# A nanobody against an archaeal winged helix-turn-helix domain: working through the mutations

The target is a winged helix-turn-helix domain-containing protein from an unclassified Candidatus Micrarchaeota, possibly one domain of a longer chain. The binder is a nanobody. The site poses a mixed problem: acidic and basic side chains sit close to greasy and aromatic ones, so a binder has to match charges and polar groups while still covering hydrophobic surface. Every structure and every effect on binding described here comes from computation; nothing was measured at the bench.

Target sequence: MVSIEQYFGECAGVIWRALNGKAPQSLSQLSRSTKLSPARLNAGLGWLAREGKLQVDGDAPLRYRFSLK

Starting nanobody: DVQLVESGGGLVQPGGSLRLSCAYSGSISSYWFIDWYRQAPGKERELVAGIYRLSFEPADSTNYADSVKGRFTISRDSAKNTVYLQMNSLKPEDTAVYYCNANNYRRGKAYDYWGQGTQVTVSS

Co-folded model of the target and the binder:
């Protein structure tokens, strides 16, 4: 049984790897590159955002492009 | 501390095959990424293939660069702490130094370890 922290932390790790050293990516690009379900993708993004690691460009959530600070 | 040792590089003719090995030591879990990168002379280092397994998933996840899909296969033998890159149908443009990389991100910290590399040369 995986702890809840481990579950969300691992989702964040997949996203971090996909963004590290890369140009900003949209949600759809991240979905393709990480192969995470929408729920897991948002959980990991929320985790990284809470850690202060995300930079976001765009004027609305559906048009956001994500990168690492 | 994680150490990575690549082996299996060499000189091979076009159309030939090689299997690279990356033996890793130290404490790493299945959800660490083990990636193969390569760097040809005068070019930037590029990701070739990666493997990981999330602790809540039953199977490995793999990814490949478009230039190697269908020709290269990454795999893992967890009992031996080794990741393999099976390279088939080799072409001169596959000539490069191949590096094994172990990386992970957790709790605000990134871990990144590299091997010393192994030369692959595809030439007549």
């Amino acid at each position: 049984m995986v702890s809840i922290e481990q579950y969300f932390g691992e989702c964040a790790g997949v996203i971090w790897r996909a963004l590290n050293g890369k140009a900003p990516q949209s949600l759809s690009q991240l979905s393709r590159s990480t192969k995470l379900s929408p729920a897991r993708l948002n959980a990991g993004l929320g985790w990284l955002a809470r850690e202060g690691k995300l930079q976001v460009d765009g004027d609305a959530p559906l048009r956001y492009r994500f990168s690492l600070k | 501390d994680v150490q990575l040792v690549e082996s299996g590089g060499g000189l091979v003719q076009p159309g030939g095959s090689l299997r690279l090995s990356c033996a890793y030591s130290g404490s790493i879990s299945s959800y660490w990424f083990i990636d193969w990168y390569r760097q040809a002379p005068g070019k930037e280092r590029e990701l070739v293939a990666g493997i990981y397994r999330l602790s809540f998933e039953p199977a490995d996840s793999t990814n490949y660069a478009d230039s190697v899909k269908g020709r290269f296969t990454i795999s893992r033998d967890s009992a031996k702490n080794t990741v393999y890159l099976q390279m088939n149908s080799l072409k001169p443009e596959d000539t490069a130094v191949y590096y094994c990389n172990a990386n992970n991100y957790r709790r605000g910290k990134a871990y990144d370890y590299w091997g010393q590399g192994t030369q692959v040369t595809v030439s007549s």

Residues are numbered straight along each chain, not by an antibody scheme.

In the starting model, CDR1 brings Tyr31 to the target's Glu10, Phe33 to its Gly13, Val14 and Arg17, and Asp35 into a salt bridge with Arg17. In CDR2, Ser55 hydrogen-bonds to Gln6 and Glu10, Phe56 packs against Tyr7 and Arg40, and Glu57 pairs with Arg40. CDR3 adds Tyr105 over Gly13, Trp16, Leu48 and Glu51, and Arg107 in a salt bridge with Glu5.

## 1. G50L and R106Q

Trial 1 joins a CDR2 mutation, G50L, to a CDR3 mutation, R106Q. The pair ranks better than the start, so both are carried forward. Residue 50 has only slight contact with the target's Arg17, before and after. Arg106 lay against Gln6 and Gly9, while Gln106 keeps just a light touch on Gln6. Elsewhere, the binder's Asn103 gains a hydrogen bond to Arg17, but Ser55 loses its bond to Gln6. These mixed changes don't clearly explain the gain, and neither mutation can claim it alone.

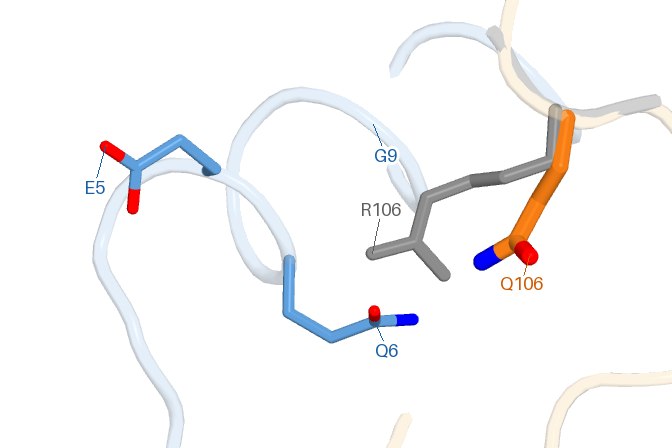
Close-up of R106Q: old side chain gray, new one orange, and the target's Glu5, Gln6 and Gly9 blue. In every panel, a dashed line is a polar contact in that particular model; the description keeps to bonds found in a majority of the models.

## 2. N103Q

Trial 2 changes one CDR3 residue, N103Q, and again the design comes out ahead in the prediction. Gln103 joins the best design so far. Asn103 made a hydrogen bond to the target's Arg17; Gln103 packs against that arginine instead, and Leu54 regains contact with Val14. A likely reason is size: glutamine is longer than asparagine but just as polar, so it can cover more of Arg17.

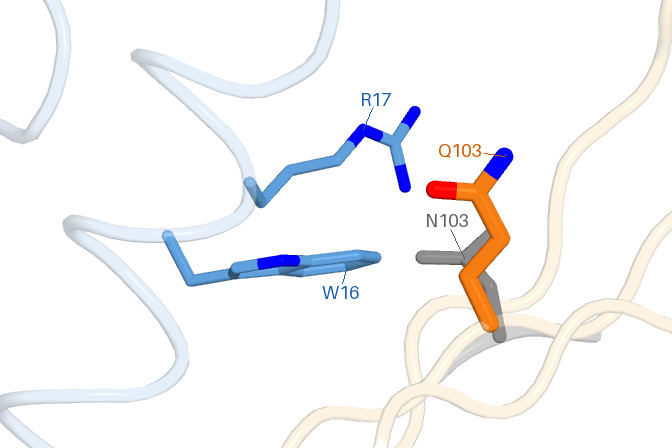
Close-up of N103Q with the target's Trp16 and Arg17.

## 3. L50G

Trial 3 puts glycine back at position 50 in CDR2, leaving everything else alone. This version ranks worse, so Leu50 stays. Either residue only grazes the target's Arg17. The visible differences are elsewhere: Gln103 moves its packing from Arg17 to Trp16, and Phe33 picks up Gly13. The direct contacts don't account for the drop, though this single mutation does suggest that leucine is useful here.

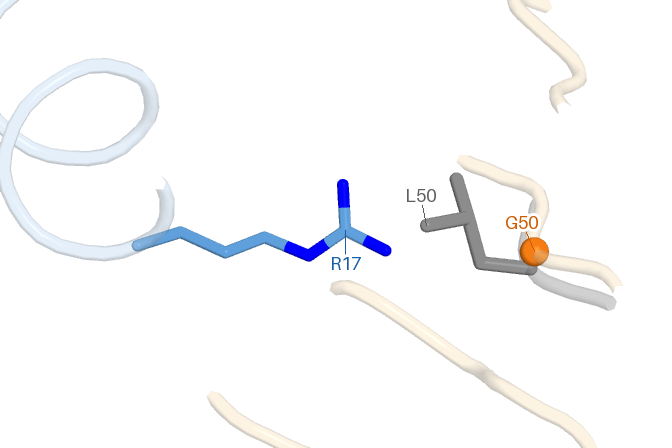
Close-up of L50G with the target's Arg17.

## 4. Y31D and F33Y

Trial 4 alters two CDR1 residues, Y31D and F33Y. Together they are predicted to be severely damaging and are dropped. In the best design so far, Tyr31 packs on the target's Gln6 and Glu10, and Phe33 on Val14 and Arg17. With the mutations, the model finds no placement it can trust, so the new contacts can't be read. One plausible problem is charge, since Asp31 would bring a negative group towards Glu10.

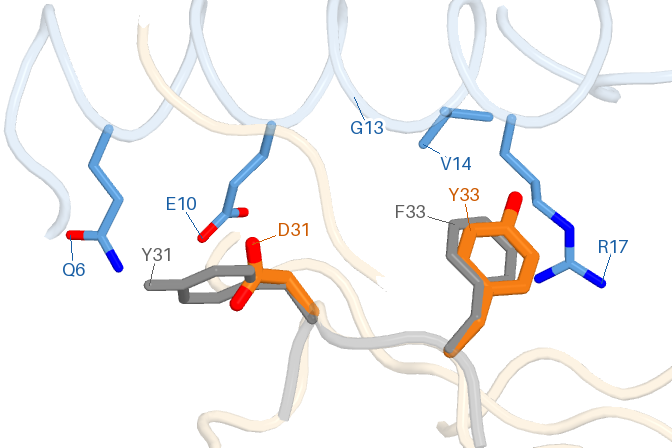
Close-up of Y31D and F33Y with the target's Gln6, Glu10, Gly13, Val14 and Arg17.

## 5. S55R, Y105M and G108H

Trial 5 combines S55R in CDR2 with Y105M and G108H in CDR3. The triple is far less likely to bind, by the model, and is set aside. Before the change, Ser55 hydrogen-bonds to Glu10 through both backbone and side chain, Tyr105 packs on Gly13, Trp16, Leu48 and Glu51 and hydrogen-bonds to Glu51, and Gly108 bonds to Glu51 through its backbone. Afterwards, no reliable pose emerges. Methionine can't supply tyrosine's aromatic ring or hydroxyl, which may contribute, but the three effects can't be separated.

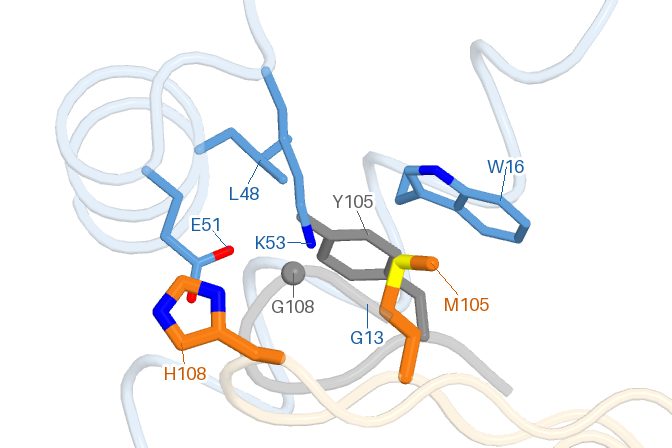
Close-up of Y105M and G108H with the target's Gly13, Trp16, Leu48, Glu51 and Lys53.

## 6. L50Y, F56W and G108N

Trial 6 makes two CDR2 mutations, L50Y and F56W, and one in CDR3, G108N. The trio is predicted to be advantageous, and all three are kept. Tyr50 still only brushes Arg17. Trp56 holds Phe56's contacts with Tyr7, Glu10 and Arg40 and adds Cys11. Asn108 keeps the backbone hydrogen bond to Glu51 and also packs on Glu51 and Lys53. The salt bridge from Glu57 to Arg40 disappears, so the gain isn't free. Tryptophan's larger aromatic surface probably helps, but credit belongs to the set.

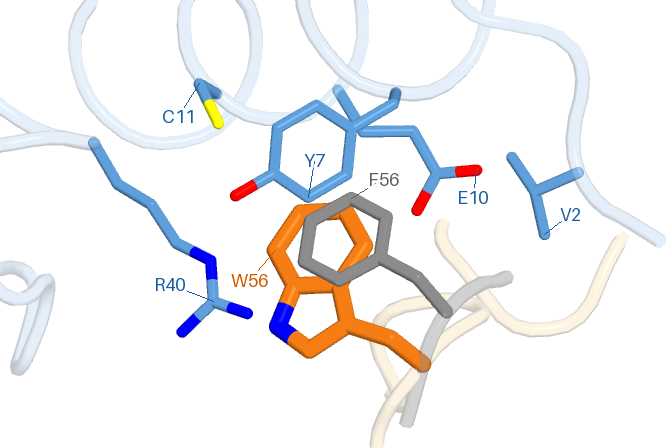
Close-up of F56W with the target's Val2, Tyr7, Glu10, Cys11 and Arg40.

## 7. Y31N

Trial 7 tests Y31N alone in CDR1, and the result ranks worse; Tyr31 remains. That tyrosine hydrogen-bonds to the target's Gln6 and packs on Gln6 and Glu10. Asn31 bonds to and packs on Glu10 but gives up Gln6. Asparagine is polar yet small and has no ring, so the likely cost is lost surface.

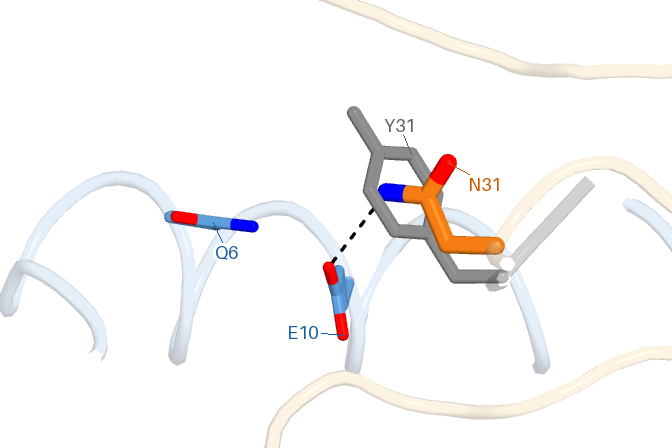
Close-up of Y31N with the target's Gln6 and Glu10.

## 8. Y31M, Y105W and R107G

Trial 8 changes CDR1 with Y31M and CDR3 with Y105W and R107G. This one falls far behind in the prediction, and none of it is retained. Tyr31 was serving Gln6 and Glu10, Tyr105 was packing on Trp16, Leu48, Glu51 and Lys53 while bonding to Glu51, and Arg107 was paired with Glu5. The mutant gives no dependable pose. Glycine has no charge to offer Glu5, which may be part of the trouble, but the blame can't be divided.

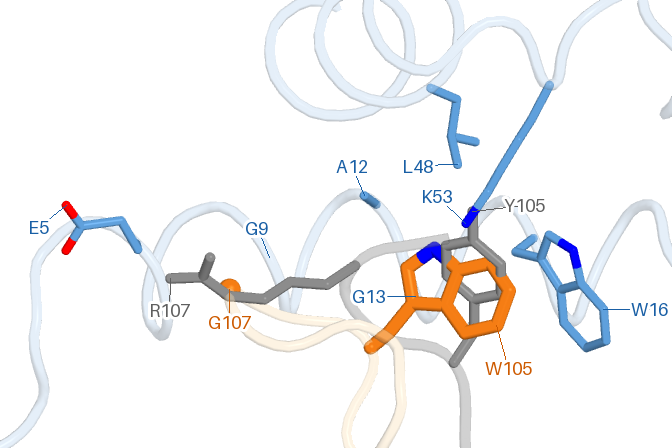
Close-up of Y105W and R107G with the target's Glu5, Gly9, Ala12, Gly13, Trp16, Leu48 and Lys53.

## 9. Q103N

Trial 9 returns CDR3 position 103 to asparagine, Q103N. By the model, the design is much less likely to bind, so Gln103 stays. Both residues hydrogen-bond to the target's Arg17, but the whole pose shifts. Tyr31 loses Gln6 and Glu10, and Tyr105 loses its hydrogen bond to Glu51, while Phe33, Leu47 and Tyr52 gain some packing. Asparagine's shorter side chain may suit this arrangement less well, in line with trial 2.

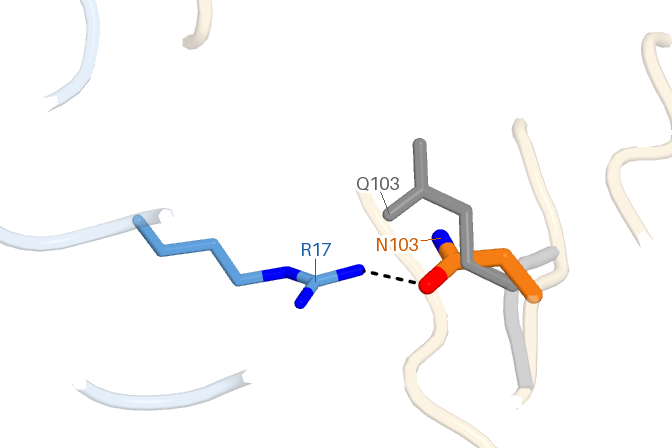
Close-up of Q103N, with the old binder laid onto the new pose and the target's Arg17 shown.

## 10. W56Y and N108H

Trial 10 pairs W56Y in CDR2 with N108H in CDR3. The double mutant comes out behind in the prediction and is not adopted. Trp56 packs on Tyr7, Glu10, Cys11 and Arg40; Tyr56 keeps only Tyr7 and Arg40. His108 makes backbone hydrogen bonds to Glu51 and Lys53 but no longer packs on Lys53. The smaller ring at 56 probably covers less surface, though the histidine could also matter.

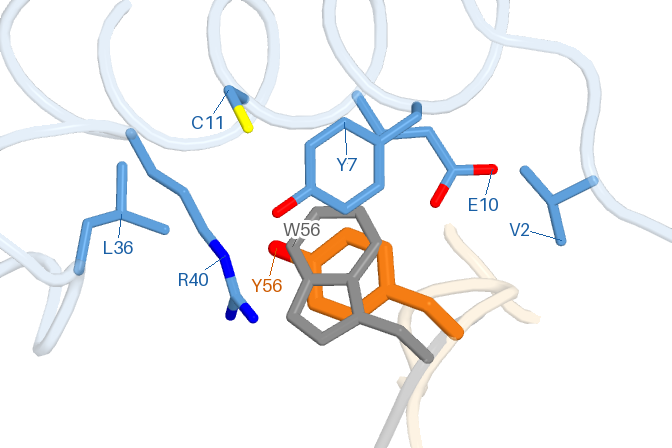
Close-up of W56Y with the target's Val2, Tyr7, Glu10, Cys11, Leu36 and Arg40.

## 11. N104D

Trial 11 makes one CDR3 mutation, N104D, and it is predicted to be strongly damaging. Asn104 is kept. It has only a faint contact with the target's Trp16, and Asp104 has no steady contact at all. The pose shifts too: Tyr31 lets go of Glu10, and Tyr105 of Trp16 and Leu48. The mutation adds a negative charge, but the contacts don't show why that would move the binder.

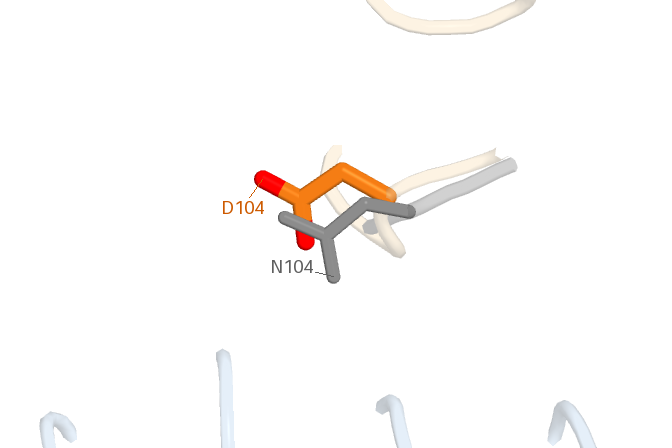
Close-up of N104D, with the old binder laid onto the new pose; no target residue is close enough to be drawn.

## 12. L54T, S55D and R107M

Trial 12 brings together L54T and S55D in CDR2 and R107M in CDR3. The combination ranks far worse and goes no further. Leu54 packed on Val14, where Thr54 makes only slight contact. Ser55 bonded to Glu10 through side chain and backbone; Asp55 keeps the backbone bond and reaches Gln6, but sets its negative charge near Glu10's. Met107 loses the salt bridge to Glu5. Unfavorable charge changes are a reasonable suspicion, with no way to rank the three.

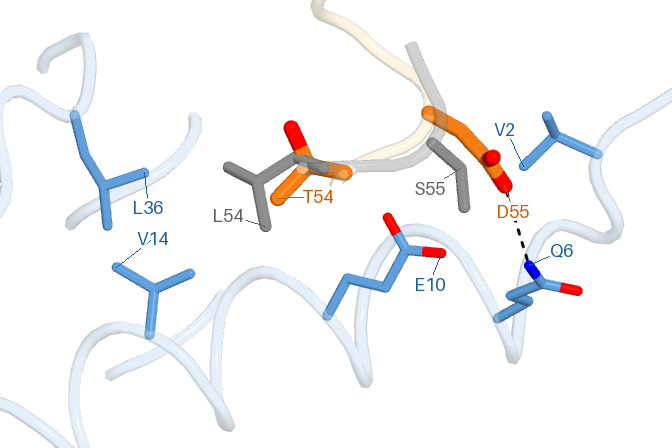
Close-up of L54T and S55D with the target's Val2, Gln6, Glu10, Val14 and Leu36.

## 13. Y31P

Trial 13 is Y31P, alone in CDR1. It is predicted to bind worse, and the best design so far is unchanged. Pro31 still packs on Glu10 but loses both the packing and the hydrogen bond to Gln6. Ser30 gains a bond to Glu10, evidently not enough to compensate. Proline lacks tyrosine's ring and hydroxyl, a simple possible explanation.

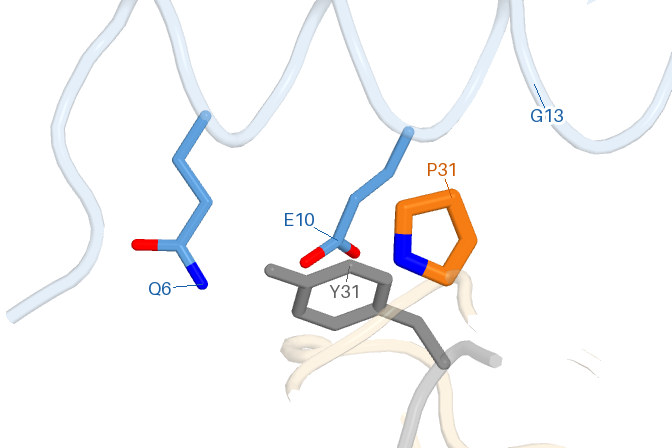
Close-up of Y31P with the target's Gln6, Glu10 and Gly13.

## 14. Y31F and F33M

Trial 14 keeps a ring at one CDR1 position and removes one at another: Y31F with F33M. The pair lands far behind in the prediction and is rejected. Phe31 packs on Glu10 but has lost Gln6, including the hydrogen bond. Met33 holds Arg17 but not Val14. Loss of the hydroxyl at 31 and of the aromatic ring at 33 may both count.

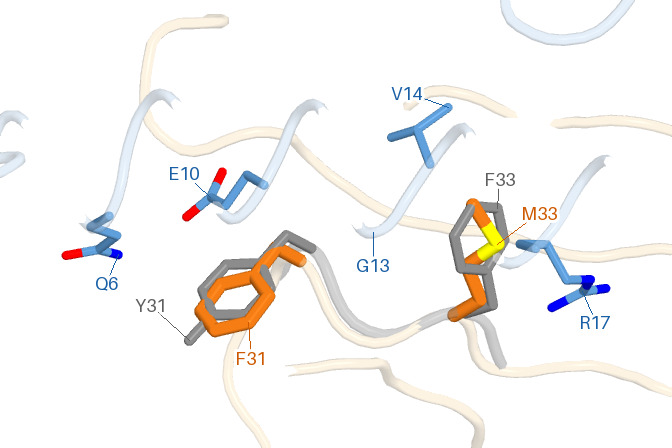
Close-up of Y31F and F33M with the target's Gln6, Glu10, Gly13, Val14 and Arg17.

## 15. Y31F and Y50N

Trial 15 has Y31F again, now with Y50N in CDR2. It ranks worse, and neither mutation is kept. Phe31 once more holds Glu10 without Gln6, while Asn50 grazes Arg17 much as Tyr50 did. Phe33, Trp56 and Gln103 gain contacts with Gly13, Leu36 and Trp16 respectively, yet the ranking still falls. The missing hydroxyl at 31 is one candidate; position 50 can't be excluded.

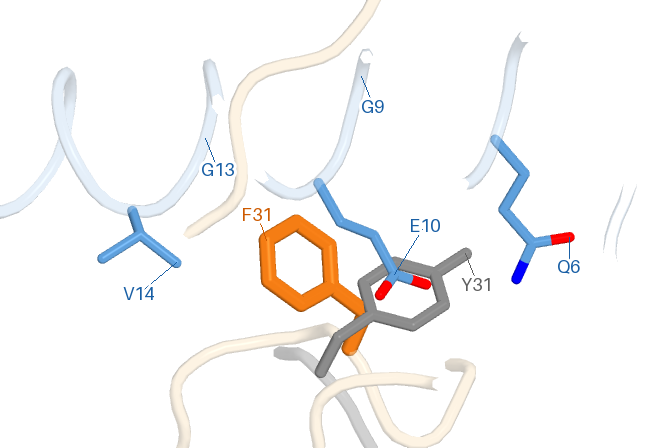
Close-up of Y31F with the target's Gln6, Gly9, Glu10, Gly13 and Val14.

## 16. Y31P and F33Y

Trial 16 sets Y31P beside F33Y, both in CDR1. The design is less likely to bind, by the model, so Tyr31 and Phe33 stay. Pro31 keeps Glu10 and loses Gln6, as it did alone. Tyr33 packs on Arg17 but no longer on Val14. Adding a polar hydroxyl near a greasy valine may not help, although Y31P alone already ranked worse.

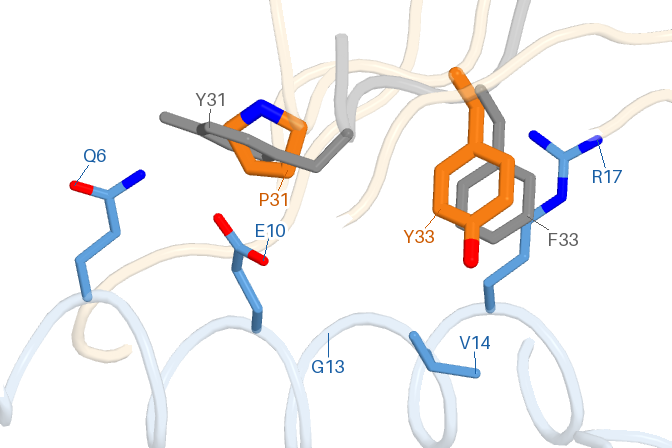
Close-up of Y31P and F33Y with the target's Gln6, Glu10, Gly13, Val14 and Arg17.

## 17. S55I

Trial 17 replaces a small polar CDR2 residue with a greasy one, S55I. The mutation is predicted to be highly damaging, and Ser55 is retained. Ile55 packs on more of the target, touching Val2, Gln6, Tyr7 and Glu10, and keeps the backbone hydrogen bond to Glu10. What goes is the side-chain bond to Glu10, and Tyr31 loses its packing on Gln6. Isoleucine can't replace that polar contact, which probably outweighs the extra packing.

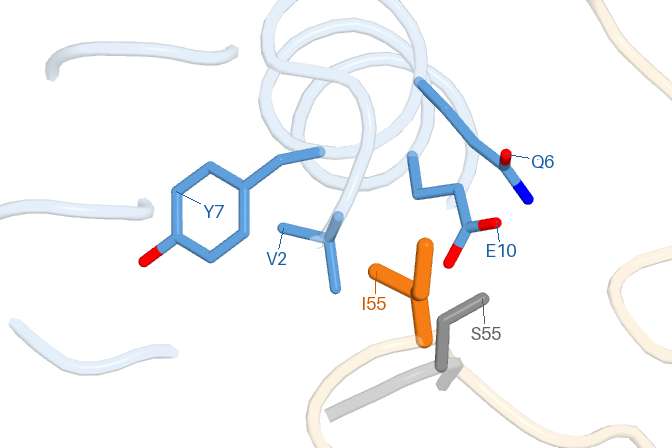
Close-up of S55I with the target's Val2, Gln6, Tyr7 and Glu10.

## The overall best

The best design is the one from trial 6. It carries G50Y, F56W, N103Q, R106Q and G108N relative to the start and ranks far better than it, with moderate confidence in the predicted interface.

Final nanobody: DVQLVESGGGLVQPGGSLRLSCAYSGSISSYWFIDWYRQAPGKERELVAYIYRLSWEPADSTNYADSVKGRFTISRDSAKNTVYLQMNSLKPEDTAVYYCNAQNYQRNKAYDYWGQGTQVTVSS

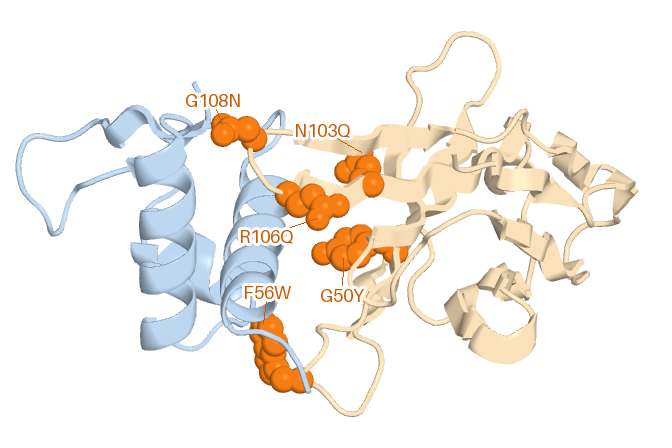
The whole final complex, target pale blue and binder pale orange, with side chains that differ from the start as orange spheres.

## What this target wants from a binder

The predictions favor tyrosine at binder position 31, where an aromatic ring and a hydroxyl together serve the target's Gln6 and Glu10. Asparagine and proline each rank worse there alone, and phenylalanine, methionine and aspartate do no better in combinations. Position 55 favors a small polar serine beside Glu10: isoleucine fails alone, while arginine and aspartate fail in company.

Glutamine at 103 is the best-supported choice, since exchanges with asparagine in both directions favor it against Arg17. Asparagine at 104 should be left alone; aspartate is strongly disfavored, for reasons the contacts don't reveal.

Other lessons are more tentative. A broad aromatic at 56, ideally tryptophan, suits the patch around Tyr7, Cys11 and Arg40. Phenylalanine at 33 suits Val14 and Arg17, tyrosine at 105 suits Trp16, Leu48 and Glu51, and a positive arginine at 107 suits Glu5, but their replacements were only tried alongside other mutations. At 50, leucine beats glycine, and tyrosine arrived within a favorable trio, as did asparagine at 108.

What to avoid, as far as the predictions go, is new negative charge near Glu10, loss of the positive charge facing Glu5, and trading a specific polar contact for mere greasy bulk.